Mutations in a minibinder against MORN repeat-containing protein 2

Target, MORN repeat-containing protein 2: MSESGTVKVSYIFPNGDKYEGECCHTSDGVAMRKGFGTQTSSSGTTYTGEWNDDKMNGSGTLSHPSGAVYKGQFRDNMYHGSGTYHFPDGTKYSGTFSNNRLEGEGEFTDPEGLVWTGNFHGKAAPGLKLKLNM

Starting binder: QSLEEIITALADLVIKRAEEADDDDSDEIDEMLAELISFLIKIYRDAGGDKELKNVASKQLARLIAKEVSFGIEFKDSLQ

All structures and changes in binding described here are computational predictions, not measurements.

1. Mutating binder Leu61 to Trp is predicted to weaken binding. In the parent, this helix 3 leucine rests against target Trp116. The candidate yields no reliable pose, so its contacts are unknown, but the indole may be too bulky for the space. Leu61 is retained.

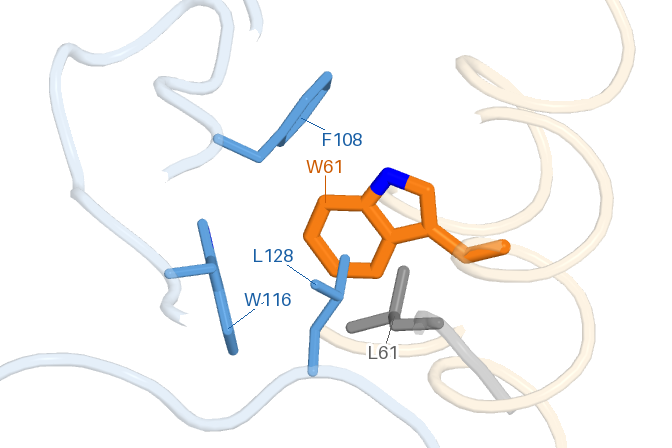
Leu61 to Trp beside target Phe108, Trp116 and Leu128, with the old side chain in gray, the new one in orange and target residues in blue. Here and below, any dashes link polar atoms that lie close in one sampled model; the text follows the consensus of the predictions, so the two can differ.

2. With binder Arg45 changed to Ile, the candidate is predicted to bind more weakly. From helix 2, the arginine forms a salt bridge with target Glu112 and lies against Leu114. The mutant cannot be placed with confidence, but isoleucine has no charge, and losing the ion pair is a likely cost. The parent is unchanged.

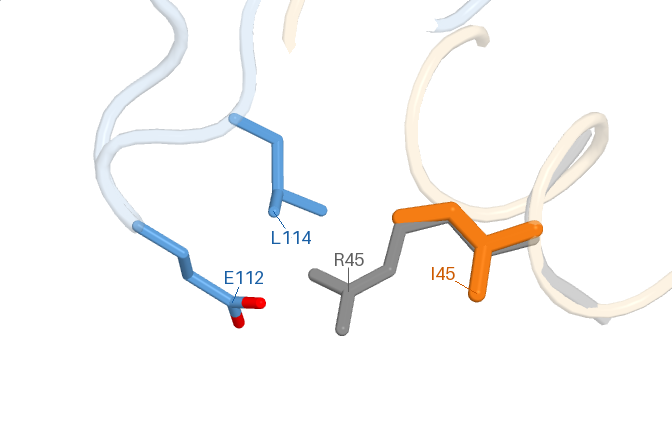
Arg45 to Ile, overlaid on the parent's pose, with target Glu112 and Leu114.

3. Binder Gly72 to Asn is predicted to be beneficial. The glycine, in helix 3, only grazes target Tyr85, whereas asparagine settles against it. The new side chain probably fills unused space, and replacing glycine may also steady the helix. This candidate becomes the parent.

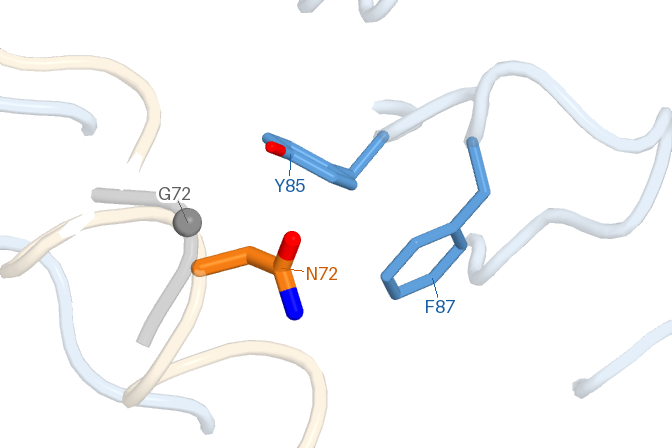
Gly72 to Asn near target Tyr85 and Phe87.

4. Replacing binder Arg45 with Lys is predicted to strengthen binding. Arginine pairs with target Glu112 alone, while lysine forms salt bridges with both Asp110 and Glu112. Together with the isoleucine result, this suggests that the site favors a positive charge placed where both carboxylates can share it. Lys45 is carried forward.

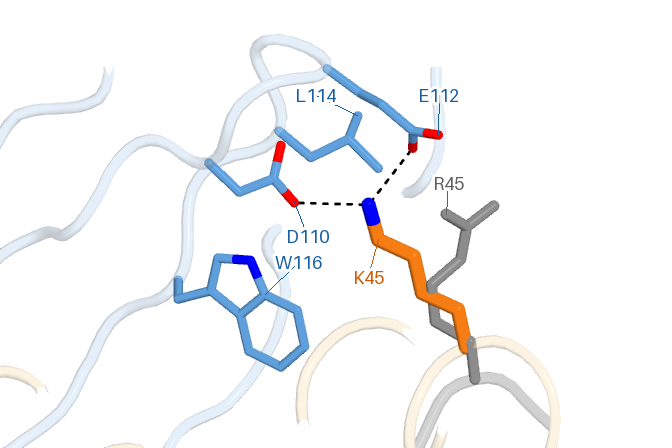
Arg45 to Lys with target Asp110, Glu112, Leu114 and Trp116.

5. The binder mutation Ala66 to Gly is predicted to diminish binding. Alanine, in helix 3, sits against target Phe120; glycine makes only faint contact with Phe120 and Leu102. The pose shifts, and hydrogen bonds from binder Lys76 to target His64 and from binder Asp77 to target Tyr79 disappear. The methyl group may help seat the helix, and it stays.

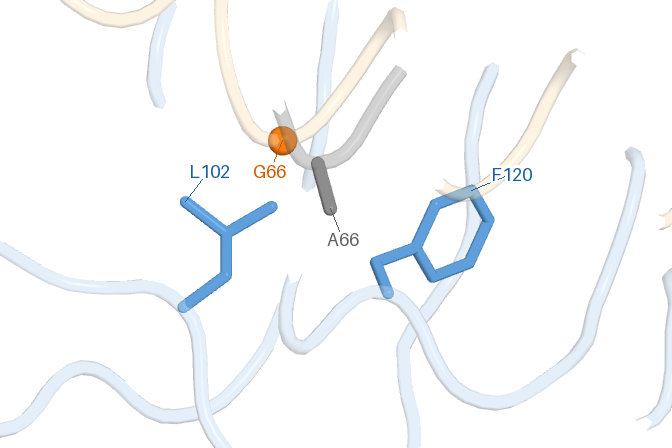
Ala66 to Gly beside target Leu102 and Phe120.

6. Changing binder Lys59 to Glu is predicted to be deleterious. In helix 3, the lysine just brushes target Gly127, and glutamate is similarly peripheral to Pro126 and Gly127. The binder shifts, bringing its Val69 against target Tyr85 but separating its Ser58 from Gly127 and its Ile65 from Phe120. The cost may lie in this rearrangement, which the local contacts do not explain. Lys59 is kept.

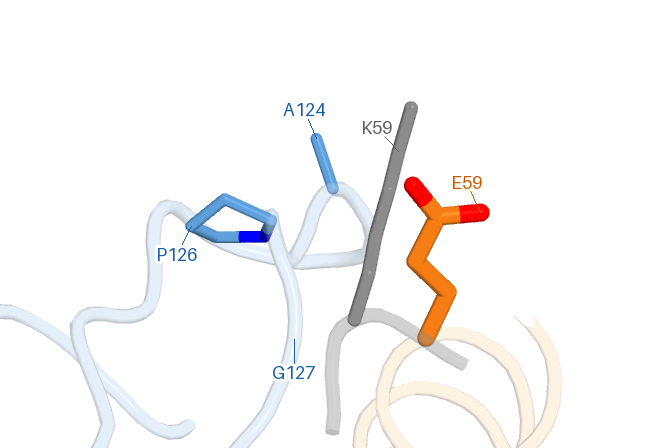
Lys59 to Glu near target Ala124, Pro126 and Gly127.

7. Binder Leu61 to Tyr is predicted to weaken binding greatly. As with tryptophan, no trustworthy pose emerges to compare with the leucine's contact with target Trp116. Both results suggest that a rigid aromatic ring fits this position less well than a compact aliphatic side chain. The parent stands.

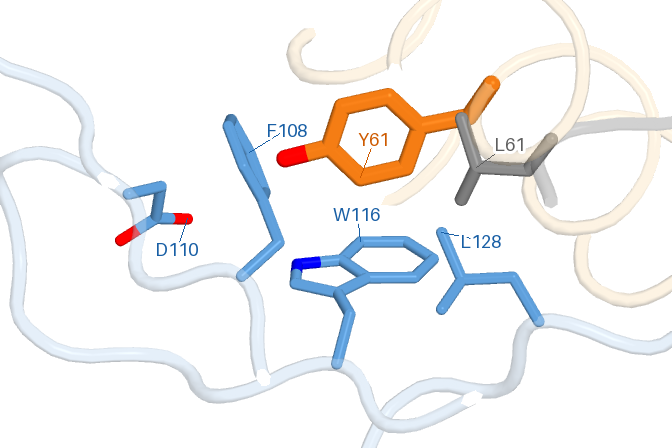
Leu61 to Tyr with target Phe108, Asp110, Trp116 and Leu128.

8. Substituting Arg for binder Glu68 is predicted to boost binding substantially. Both side chains extend from helix 3 along target Phe87, but arginine adds a salt bridge with Asp89. The mutation probably turns an unfavorable approach of like charges into an attraction while preserving contact with the ring. This candidate is the new parent.

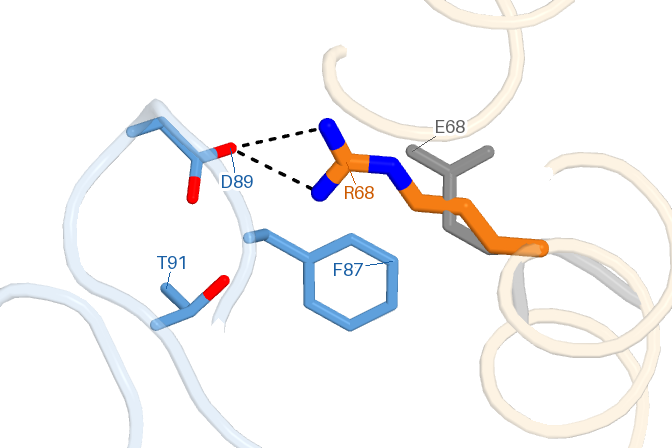
Glu68 to Arg beside target Phe87, Asp89 and Thr91.

9. A candidate with binder Ser58 changed to Leu is predicted to bind more weakly. The serine, in helix 3, nestles against target Gly127 and Leu128 and shares a backbone-to-backbone hydrogen bond with Leu128. Leucine touches Trp116 and Leu128, but the hydrogen bond and the Gly127 contact are gone, as is the contact of binder Lys59 with target Pro126. A small residue seems to let the backbones approach closely, and Ser58 remains.

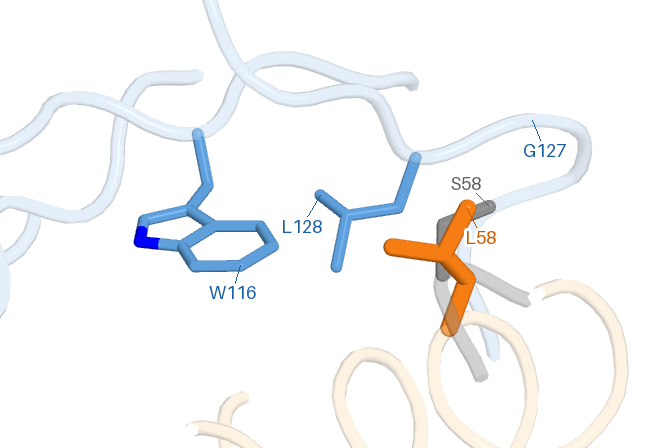
Ser58 to Leu with target Trp116, Gly127 and Leu128.

10. Mutating binder Arg68 to Lys is predicted to be strongly deleterious. Lysine still lies against target Phe87 but makes no salt bridge with Asp89. Binder Lys59 also leaves target Pro126, and binder Lys76 loses its hydrogen bond to target His64. Positive charge alone appears insufficient, perhaps because the bridge needs the reach and broad guanidinium group of arginine. Arg68 is retained.

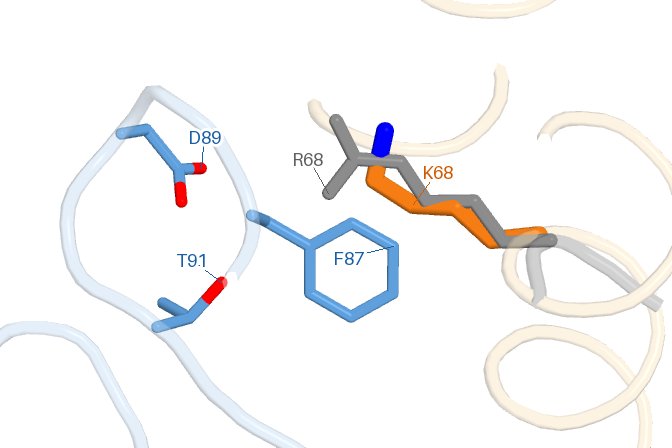
Arg68 to Lys near target Phe87, Asp89 and Thr91.

11. Exchanging binder Lys76 for Thr is predicted to diminish binding. Either residue, at the end of helix 3, makes a backbone hydrogen bond to target His64, and the only contact lost is the distant one between binder Lys59 and target Pro126. These contacts offer no clear explanation, although threonine's branched side chain is generally less suited to helices. The mutation is dropped.

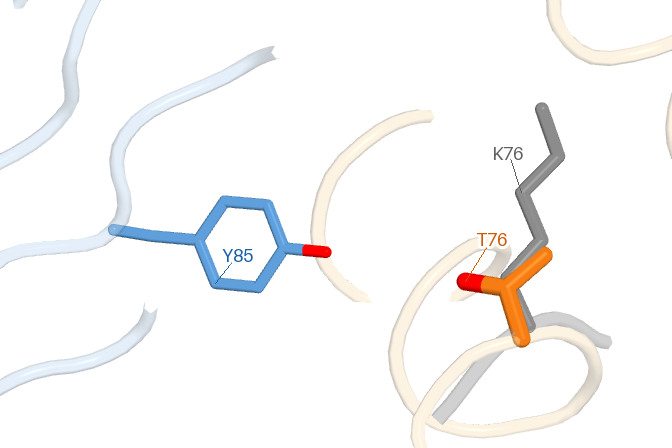
Lys76 to Thr beside target Tyr85.

12. With binder Arg68 shortened to Ala, the candidate is predicted to bind much more weakly. Alanine keeps contact with target Phe87 but cannot pair with Asp89, and binder Val69 trades target Tyr93 for Tyr85. Glu, Lys, Ala and Arg all touch Phe87 from this position, so the salt bridge is the likeliest source of arginine's advantage. The parent is kept.

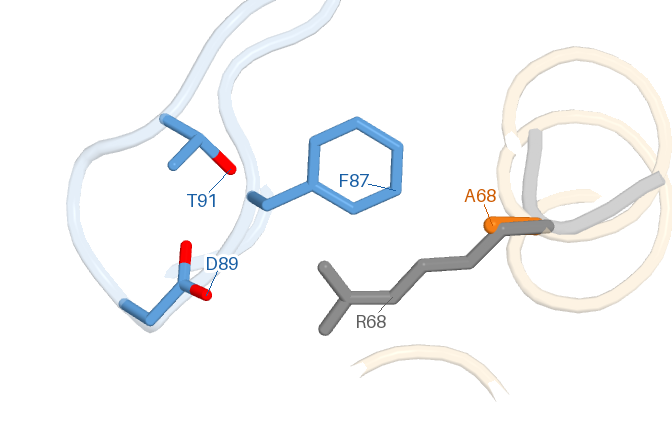
Arg68 to Ala with target Phe87, Asp89 and Thr91.

13. Binder Asp77 to Asn is predicted to be neutral. In the loop after helix 3, aspartate lies against target His64, Tyr79 and Tyr85 and forms hydrogen bonds with them. Asparagine only skims Leu62 and His64. The contacts do not explain why this loss costs so little, though exposed hydrogen bonds often gain little over bonds to water. Asp77 stays.

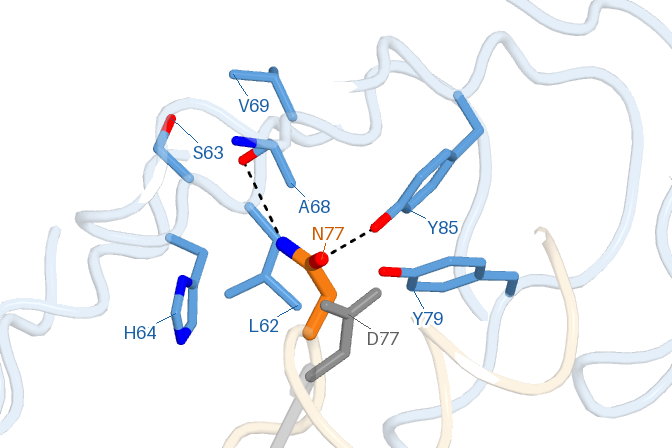
Asp77 to Asn near target Leu62, His64, Tyr79 and Tyr85.

14. Replacing binder Ala62 with Glu is predicted to weaken binding. The helix 3 alanine rests on target Leu128. Glutamate spreads over Gly118, Phe120, Gly127 and Leu128 and forms hydrogen bonds to the backbone of Asn119 and Gly127, while binder Leu61 moves from target Trp116 to Leu128. Burying a charge in largely nonpolar surroundings and displacing the leucine probably outweigh the added contacts. Ala62 is preserved.

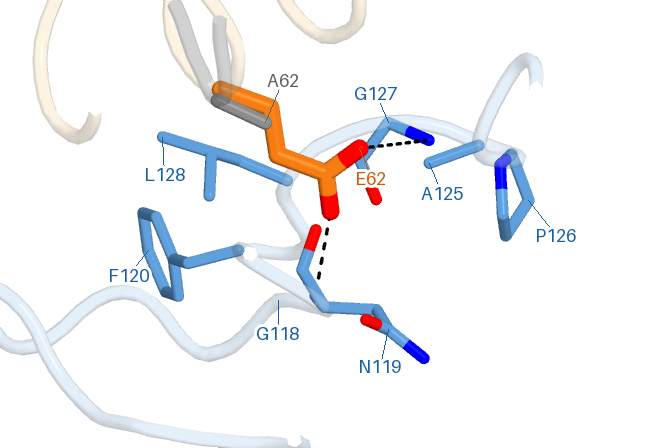
Ala62 to Glu among target Gly118, Asn119, Phe120, Gly127 and Leu128.

15. The binder mutation Ile65 to Trp is predicted to be deleterious. Isoleucine, in the middle of helix 3, contacts target Phe108 and Phe120. Tryptophan keeps Phe108 and reaches Phe87, Asp110, Trp116 and Leu128, but gives up Phe120. Binder Ala62 gains target Gly127, while binder Ile37, Ser58 and Lys59 lose target Phe108, Gly127 and Pro126, respectively. The large ring appears to gain its contacts at its neighbors' expense, and the parent is unchanged.

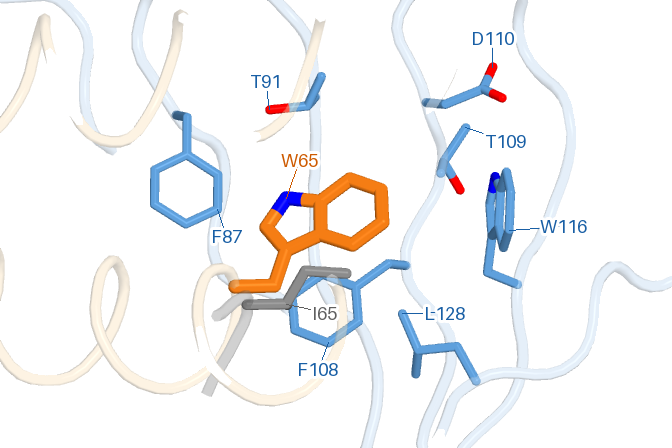
Ile65 to Trp with target Phe87, Phe108, Asp110, Trp116 and Leu128.

16. Changing binder Lys76 to Glu is predicted to leave binding about the same. In place of lysine's backbone hydrogen bond to target His64, glutamate bonds to His64, Tyr79 and Tyr85 and leans against His64 and Tyr85. Binder Asp77 loses its bonds to those tyrosines, and binder Lys59 parts from target Pro126. One carboxylate seems simply to take over from the other. Lys76 is retained.

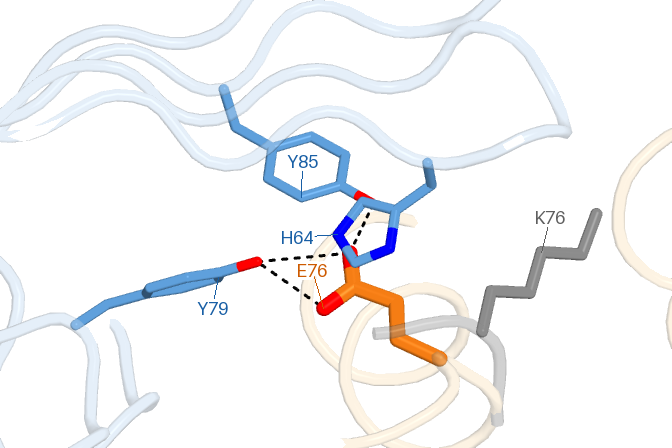
Lys76 to Glu beside target His64, Tyr79 and Tyr85.

The best design overall is candidate 8, which combines Gly72 to Asn, Arg45 to Lys and Glu68 to Arg. It is predicted to bind far more tightly than the starting binder, and its interface is modelled with confidence.

Final binder: QSLEEIITALADLVIKRAEEADDDDSDEIDEMLAELISFLIKIYKDAGGDKELKNVASKQLARLIAKRVSFNIEFKDSLQ

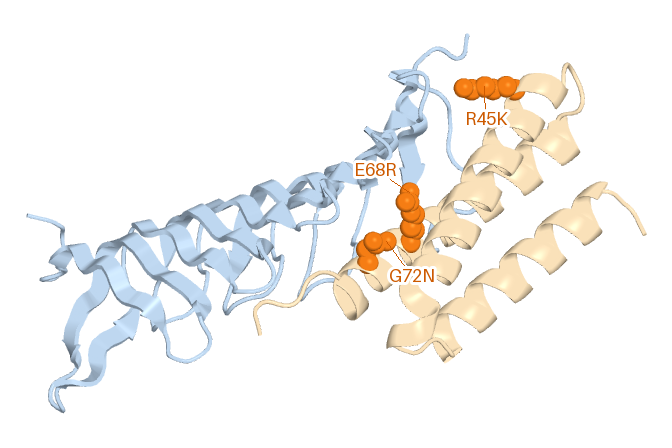
The final complex, with the target in pale blue, the binder in pale orange and side chains that differ from the start as orange spheres.

The predictions favor a binder that covers the target's aromatic strands with modestly sized nonpolar side chains. Binder Leu61 meets target Trp116, Ile65 meets Phe108 and Phe120, and the small Ala62 and Ala66 meet Leu128 and Phe120. Binder Ile37, Ile41, Tyr44, Val69, Ile73 and Leu79 extend this surface but are untested. Around it, the models prefer Arg at binder position 68 for target Asp89, Lys at 45 for Asp110 and Glu112, Asn at 72 against Tyr85, and a small residue at 58 that allows backbone pairing with Leu128. The polar contacts near target His64 are more forgiving, with Glu76 or Asn77 each predicted to be neutral.

The predictions disfavor aromatic rings at binder positions 61 and 65, Leu at 58, Glu at 59 or 62, Gly at 66, Thr at 76, and any loss of the salt bridges at 45 and 68. On this target, added contacts that displace existing ones tend to bring no predicted gain.